# Designing a minibinder against a willow yippee-like protein

The target was Protein yippee-like from Salix, or possibly one domain of it.

Target sequence: MGRVFLVELESAGGGYYRCRLCDTPLALADHLISDSFNCRKGKAYLFSKVVNISVGPPEERSMLSGMHTVEDILCCLCGQLLGWKYVSAHDKSQKYKEGKFVLERWRLSEVIAEHLNSDGHPGSSDGENP

Starting 74-residue minibinder: GEEEYYDVDEKLFRIFQSLFERNGGNRKKAFEEFLKNEEYFKEYKFILEEVGEKEFEKLFERLEEIYKRRKASQ

Predicted structure:
């Protein structure tokens, strides 16, 4: 049953991020709020907008920054766990995170704006010369 | 226990740590200096816009708590 509809990303000159496993486009670089978040396994990125995801049930989690209600984020095509969405923050000082998305960096691949000029699809480049 | 989610902006924490220590462990002075430094403030201006200055200052209270927890785990 192929009922998954993927959203295409339109960039204003920046690159974007894809699911590392299936290359589904997930987020524009222009929507990156912070590249300095960490999770247990390494870097994570905070985005204001993410597409082509499904969310798990809301769960309360004790985070280093305090108690939050979050939803796991999954790639809508392949089901890879990508990170979480902040639904609510119990501490008012953390409410700037509400509605925002954390994607774990190693679950992503980046398409750099330079490569978008070829044909709109990032190609794997095997060589430096044409 | 070991499952606590780490969700802190490490650049913001390092800025806090530097300012906090430079100001003799005075969180309020650290926040005041942070707001005067356009390089730091500009990058995190979105927080001010989302929560306001009073709540942004309370974010520094949370950063101090994290600082103390990291020190205690040594």
């Amino acid at each position: 049953m192929g009922r998954v509809f993927l959203v295409e990303l339109e960039s204003a000159g920046g690159g974007y991020y894809r699911c590392r496993l299936c290359d589904t486009p997930l987020a524009l670089a222009d929507h990156l709020i912070s590249d300095s978040f960490n999770c247990r396994k390494g870097k994570a990125y905070l985005f204001s907008k993410v597409v082509n995801i499904s969310v798990g049930p809301p769960e309360e989690r004790s985070m280093l920054s305090g108690m939050h209600t979050v939803e796991d984020i999954l790639c809508c095509l392949c089901g890879q766990l990508l990170g979480w969405k902040y639904v609510s923050a119990h501490d008012k000082s953390q409410k700037y995170k509400e509605g925002k998305f954390v994607l774990e960096r190693w679950r992503l691949s980046e398409v750099i704006a330079e490569h978008l000029n070829s044909d709109g699809h990032p190609g794997s480049s095997d060589g430096e010369n044409p | 226990g070991e499952e606590e989610y780490y969700d802190v902006d490490e650049k913001l924490f390092r800025i806090f740590q530097s300012l906090f220590e430079r100001n003799g462990g005075n969180r309020k002075k650290a926040f005041e200096e942070f707001l005067k430094n356009e390089e730091y403030f500009k990058e995190y201006k979105f927080i001010l816009e989302e929560v306001g200055e009073k709540e942004f200052e309370k974010l520094f209270e949370r950063l101090e708590e994290i600082y103390k927890r990291r020190k205690a785990s040594q």

The site comprised the target's I33 to R40 loop, its M63 to G66 loop, neighboring strands bearing R61, W84 and Y86, and a helix spanning K92 to K97. The binder laid its N-terminal loop against the two target loops, while its third and fourth helices met the target helix.

All structures and binding effects described here came from computation rather than measurement. Each variant was made from, and compared with, the best design so far, called the incumbent.

## 1. D7->V

Binder loop residue D7 formed a salt bridge with target K97, hydrogen-bonded to S65 and Y86, and touched M63. Valine was predicted to destabilize the complex greatly. No reliable binding geometry emerged, probably because a nonpolar side chain could not sustain that polar network.

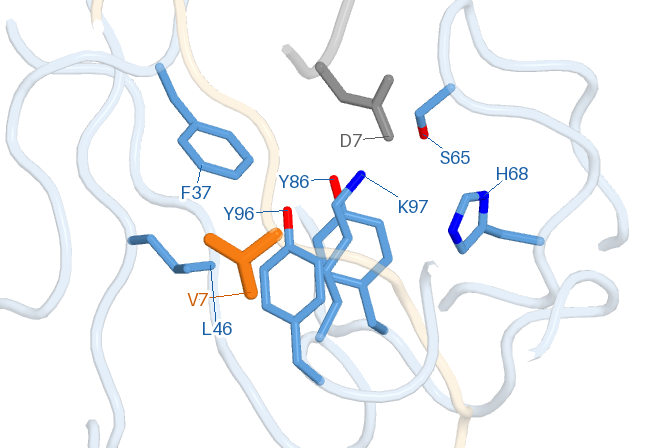
D7->V overlaid on the earlier pose, with the old side chain gray, the new one orange, and target residues including S65, Y86 and K97 blue. Each close-up shows one of several predicted models, with close polar atoms joined by dashes; the text goes by what most predictions agree on, which may be fewer bonds.

## 2. Y6->R/V51->A/L59->Q

In the binder, loop residue Y6 lay against target N38, C39 and L64, while helical V51 and L59 touched target K95 and Y96, respectively. The prediction was a strongly destabilized complex, with no dependable placement of the binder. Lost hydrophobic packing may have contributed, but no single mutation could be blamed.

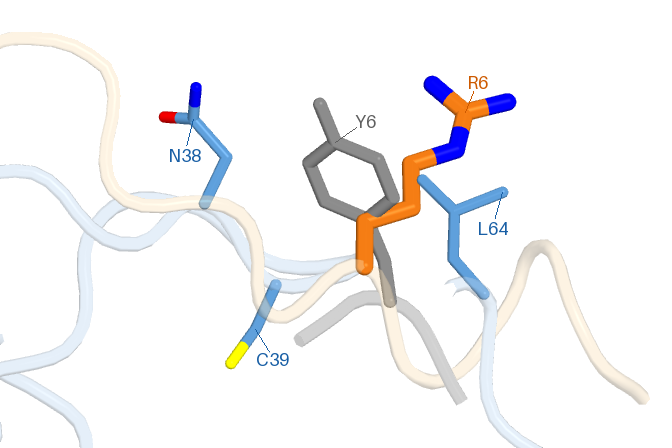
Y6->R beside target N38, C39 and L64.

## 3. Y6->D

Here only the binder tyrosine against target N38, C39 and L64 changed. Aspartate was predicted to stabilize the complex greatly, and this variant became the incumbent. D6 gave up C39, still touched N38 and L64, and added a hydrogen bond to N38. A short hydrogen-bond acceptor apparently suited that amide better than a bulky ring did.

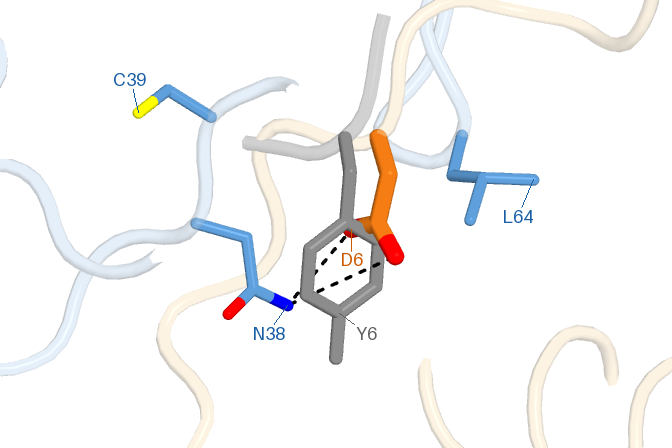
Y6->D beside target N38, C39 and L64.

## 4. E55->G

On binder helix 4, E55 touched target K92 and hydrogen-bonded to the S93 backbone, despite sitting near the like-charged D91. Glycine was predicted to destabilize the complex. It only grazed target S93, so the lost bond and glycine's poor helix propensity probably outweighed any relief from repulsion.

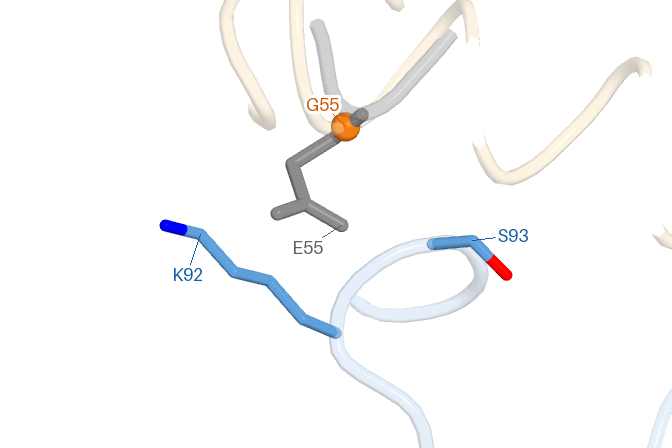
E55->G near target K92 and S93.

## 5. F46->Y

F46, on binder helix 3, rested against target I33 and Y96. Adding a hydroxyl was predicted to stabilize the complex, and Y46 was carried forward. Tyrosine kept the same partners, so the contacts did not explain the gain.

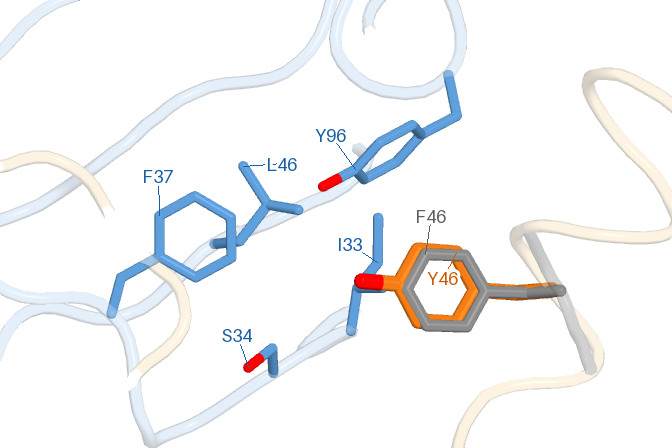
F46->Y among target I33, F37 and Y96.

## 6. R62->M

From helix 4, binder R62 leaned on target S65 and hydrogen-bonded to its backbone. The modelled complex was destabilized by methionine. M62 still touched S65 but lacked a side-chain donor, which likely cost more than a new bond from the binder's V8 backbone to target N38 repaid.

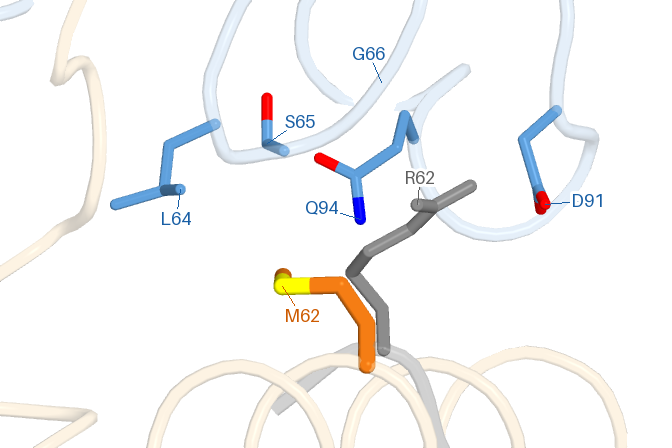
R62->M near target L64, S65 and D91.

## 7. K58->L

Binder K58, also on helix 4, only brushed target S93. Leucine was predicted to destabilize the complex. It settled against S93, and binder Y46 reached target K100, but binder E50 and E55 lost their packing against target Y96 and K92, respectively. The local gain may have disturbed neighboring contacts.

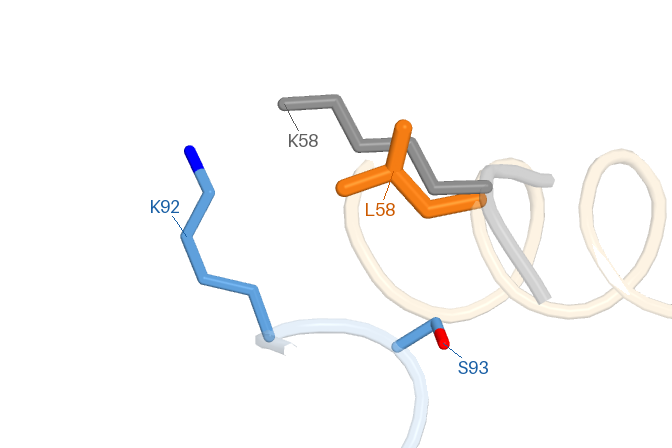
K58->L beside target K92 and S93.

## 8. I66->W

I66 on binder helix 4 made a hydrophobic contact with target L64. With tryptophan, the predicted destabilization was large. W66 still met L64, but binder R62 no longer packed against target S65, suggesting that the large ring displaced the helix.

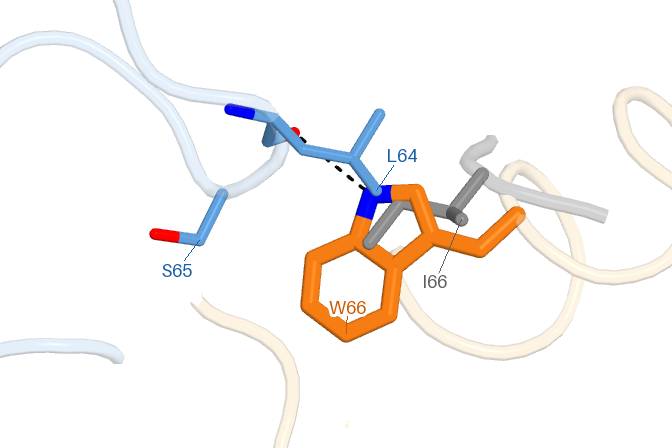
I66->W beside target L64 and S65.

## 9. R70->L

Near the end of helix 4, binder R70 made glancing contact with target N38 and L64. This mutation was predicted to destabilize the complex. Leucine found no lasting partner, though such marginal lost contacts offered little explanation.

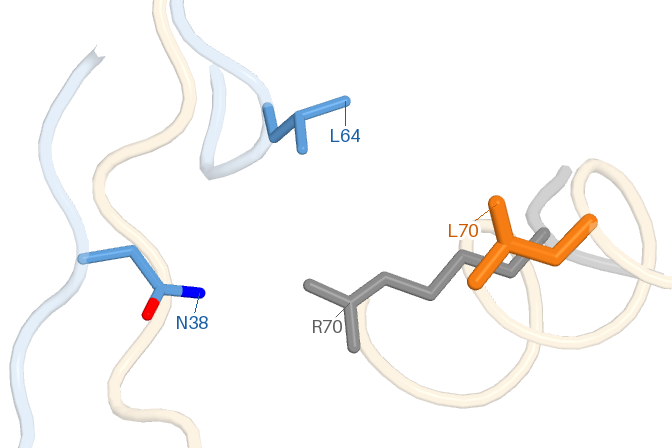
R70->L with target N38 and L64.

## 10. E4->P/D7->T/I47->S

Binder loop residue E4 had no consistent partner, D7 bonded to target S65, Y86 and K97, and I47 on helix 3 touched target Y96. Together, the mutations were predicted to destabilize the complex severely, and the binder could not be placed reliably. Losing the D7 carboxylate was a plausible cause, given variant 1, but was not isolated here.

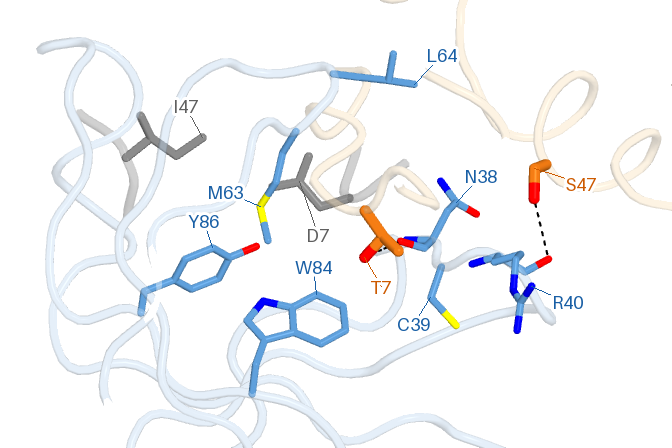
D7->T/I47->S with target residues including M63, L64 and Y86.

## 11. Y5->F

Binder loop residue Y5 lay on target R61 and M63 and formed a backbone hydrogen bond with L64. Predicted stability was essentially unchanged, so the incumbent stayed. F5 kept the backbone bond and M63 while trading R61 for target W84, suggesting that the hydroxyl was dispensable.

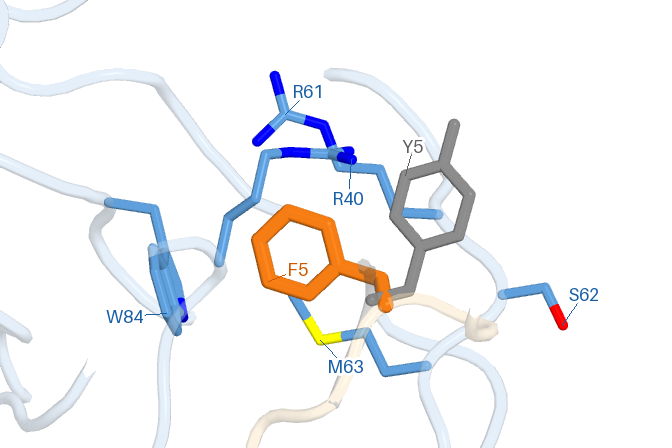
Y5->F among target R61, M63 and W84.

## 12. Y5->F/Y46->F/E55->D

Binder Y5 touched target R61 and M63, binder Y46 met target I33 and Y96, and binder E55 engaged target K92 and S93. The combination was predicted to destabilize the complex. Both rings kept their partners, and F5 added target R40, but the shorter D55 lost the S93 backbone bond. That loss and the reversal of variant 5 were both plausible causes.

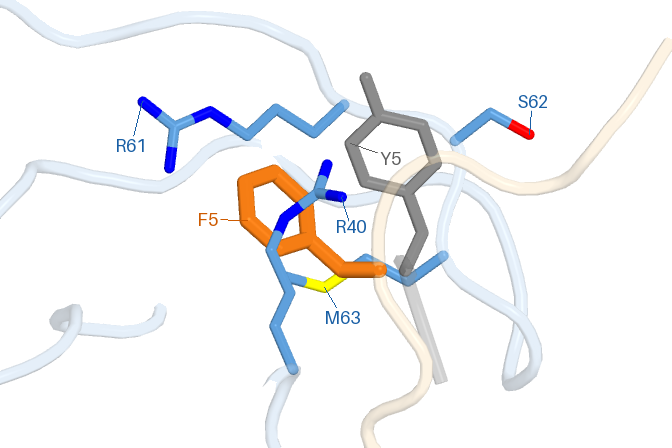
Y5->F among target R40, R61 and M63.

## 13. D6->G

Binder D6 hydrogen-bonded to target N38 and touched L64. Removing its side chain was predicted to destabilize the complex sharply. Glycine made only faint contacts, and binder E10 also lost its hydrogen bond to N38. Aspartate's earlier benefit therefore seemed to involve more than removing tyrosine's bulk.

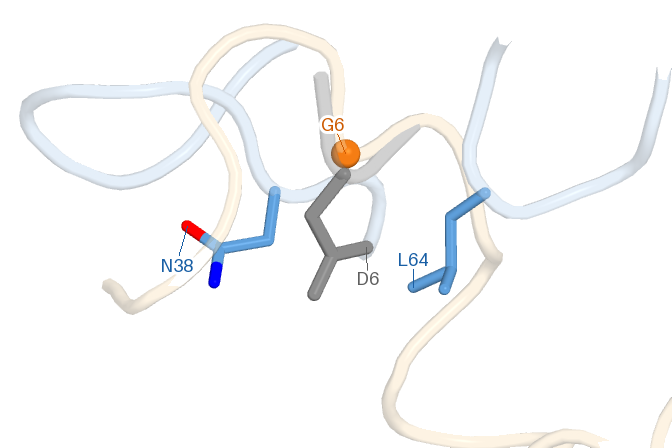
D6->G beside target N38 and L64.

## 14. V8->K

In the binder loop, V8 packed against target L64 and paired its backbone with that of N38. Lysine strongly destabilized the predicted complex, leaving no trustworthy arrangement. A long, charged side chain probably fitted poorly against the target leucine.

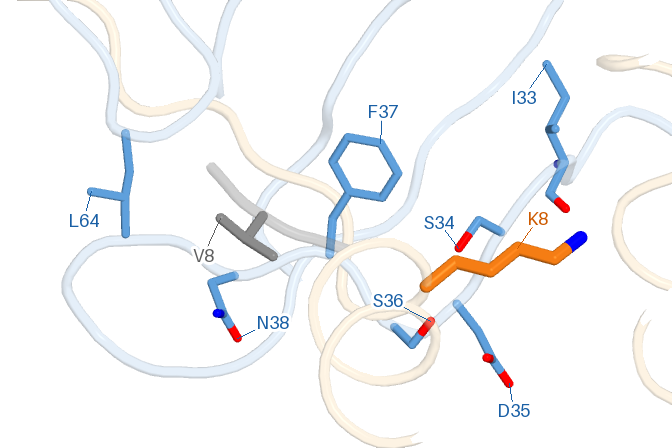
V8->K overlaid on the earlier pose, near target F37, N38 and L64.

## 15. E4->Q/E10->I/E50->V

Binder E4 lacked a regular partner. E10, on binder helix 1, hydrogen-bonded to target N38 and the S36 backbone, while E50, on helix 3, touched target Y96 and formed a salt bridge with K100. A large destabilization was predicted. I10 kept the backbone bond but merely touched N38, V50 kept only Y96, and binder Y5 lost its backbone bond to target L64. Weakened hydrogen bonding along the target loops was a possible cause.

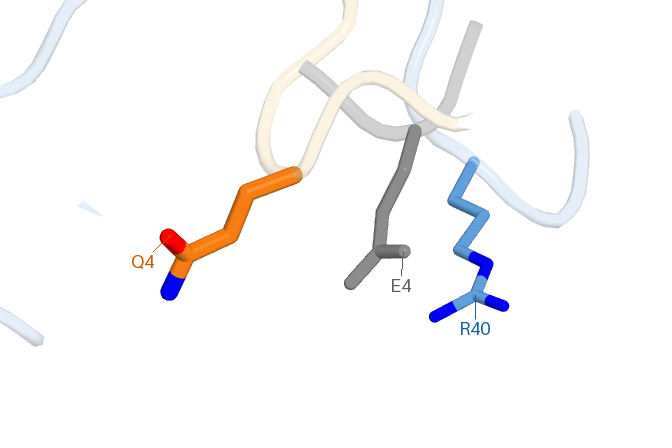
E4->Q near target R40.

## 16. Y5->W/E43->R/E50->V

Binder Y5 lay on target R61 and M63. On binder helix 3, E43 had no persistent contact, and E50 engaged target Y96 and K100. These mutations were predicted to stabilize the complex, and all three entered the incumbent.

W5 retained tyrosine's contacts and added target R40, W84 and a backbone bond with S62. R43 remained without a partner, V50 kept Y96 but lost the salt bridge, and binder V51 gained target S93. The broader indole ring offered a likely explanation, although no variant tested it alone.

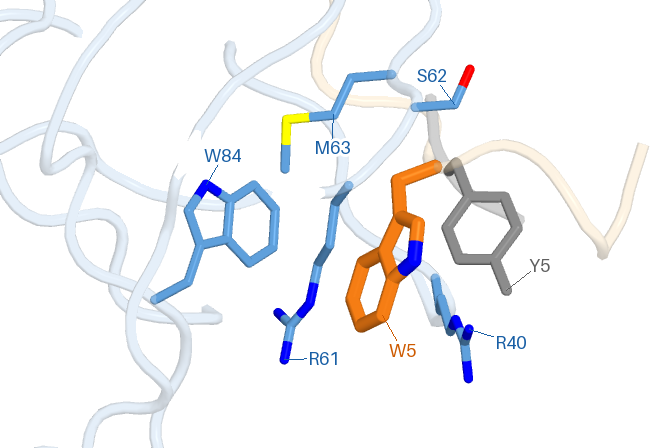
Y5->W among target R40, R61, S62, M63 and W84.

## 17. E55->R

Binder E55 still sat near target D91, touching K92 and bonding to the S93 backbone. Reversing its charge was predicted to destabilize the complex. R55 touched K92 and S93 but put a positive charge beside that lysine, and binder R62 lost a salt bridge it had by then formed with D91. As with glycine and aspartate, the S93 bond disappeared, suggesting a shared cause.

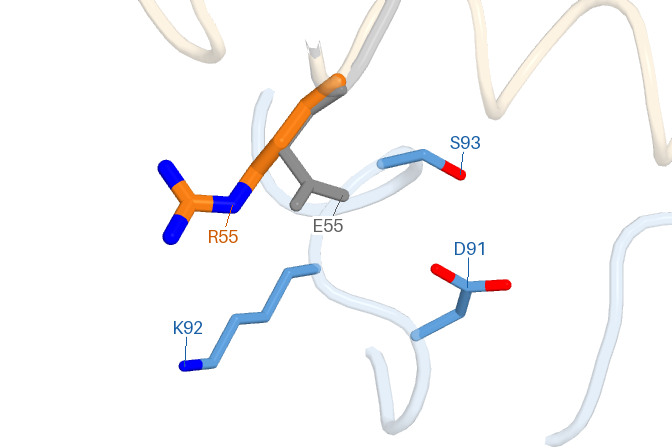
E55->R near target D91, K92 and S93.

## 18. D6->Y/V50->K/V51->P

Binder D6 hydrogen-bonded to target N38, both binder valines touched target Y96, and V51 also met target S93. The computed complex was greatly destabilized. Y6 regained target C39 without the N38 bond, K50 scarcely reached Y96, and P51 kept only Y96. Undoing variant 3 probably hurt, and proline may have strained helix 3.

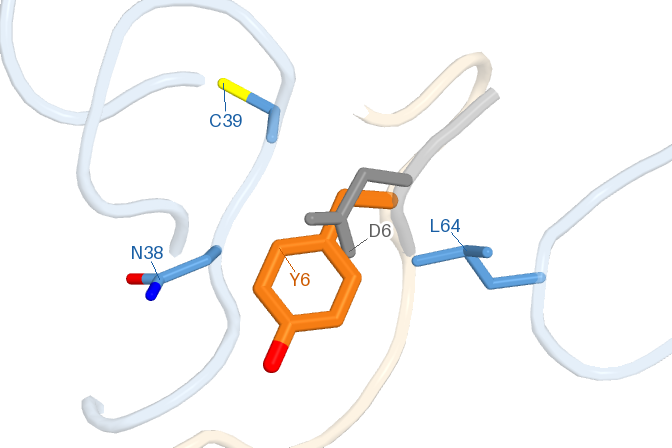
D6->Y beside target N38, C39 and L64.

## 19. D9->Q

Binder loop residue D9 hydrogen-bonded to target S34 and S36 and rested on F37. Glutamine was predicted to destabilize the complex greatly, and no credible bound arrangement was found. The two serine hydroxyls likely favored a short carboxylate over a longer, neutral amide.

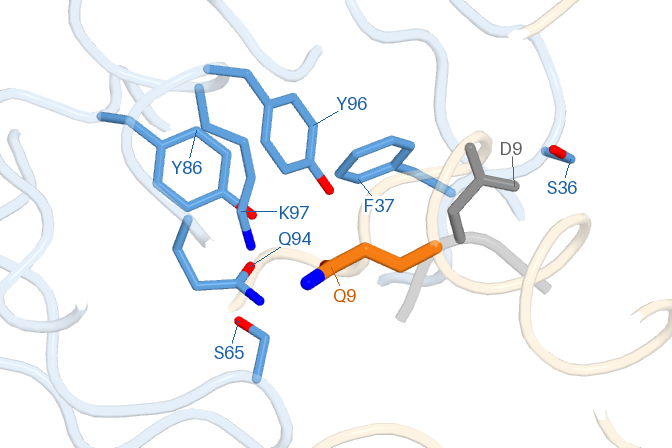
D9->Q overlaid on the earlier pose, with target residues including S36 and F37.

## What the predictions favored

The best design was variant 16, carrying Y5->W/Y6->D/E43->R/F46->Y/E50->V. Its complex was predicted to be far more stable than the starting one, with a confidently modelled interface.

Final sequence: GEEEWDDVDEKLFRIFQSLFERNGGNRKKAFEEFLKNEEYFKRYKYILEVVGEKEFEKLFERLEEIYKRRKASQ

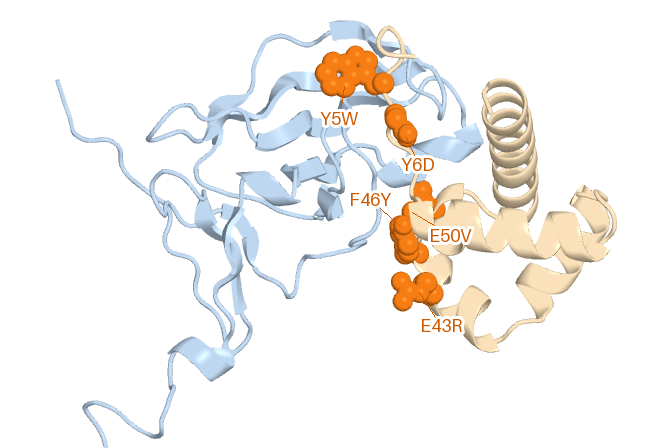
The final complex, with the target pale blue, the binder pale orange, and side chains that differ from the start as orange spheres.

Above all, the predictions favored a binder loop closely matched to the target's loops. It had an aromatic at position 5, tryptophan in the best design, and a compact hydrophobe at 8 against target L64. Aspartates at 6, 7 and 9 served, respectively, target N38, the S65, Y86 and K97 cluster, and the S34 and S36 pair. Binder E10 extended the hydrogen bonding.

On the binder helices, the favored design surrounded target Y96 with tyrosine at 46 and aliphatic side chains at 47, 50, 51 and 59. It kept glutamate at 55 for the target's S93 backbone, arginine at 62 beside target S65 and D91, and isoleucine at 66. The predictions argued most strongly against replacing the loop aspartates, putting lysine at 8 or placing a bulky ring at 66, and they also disfavored leucine at the peripheral positions 58 and 70.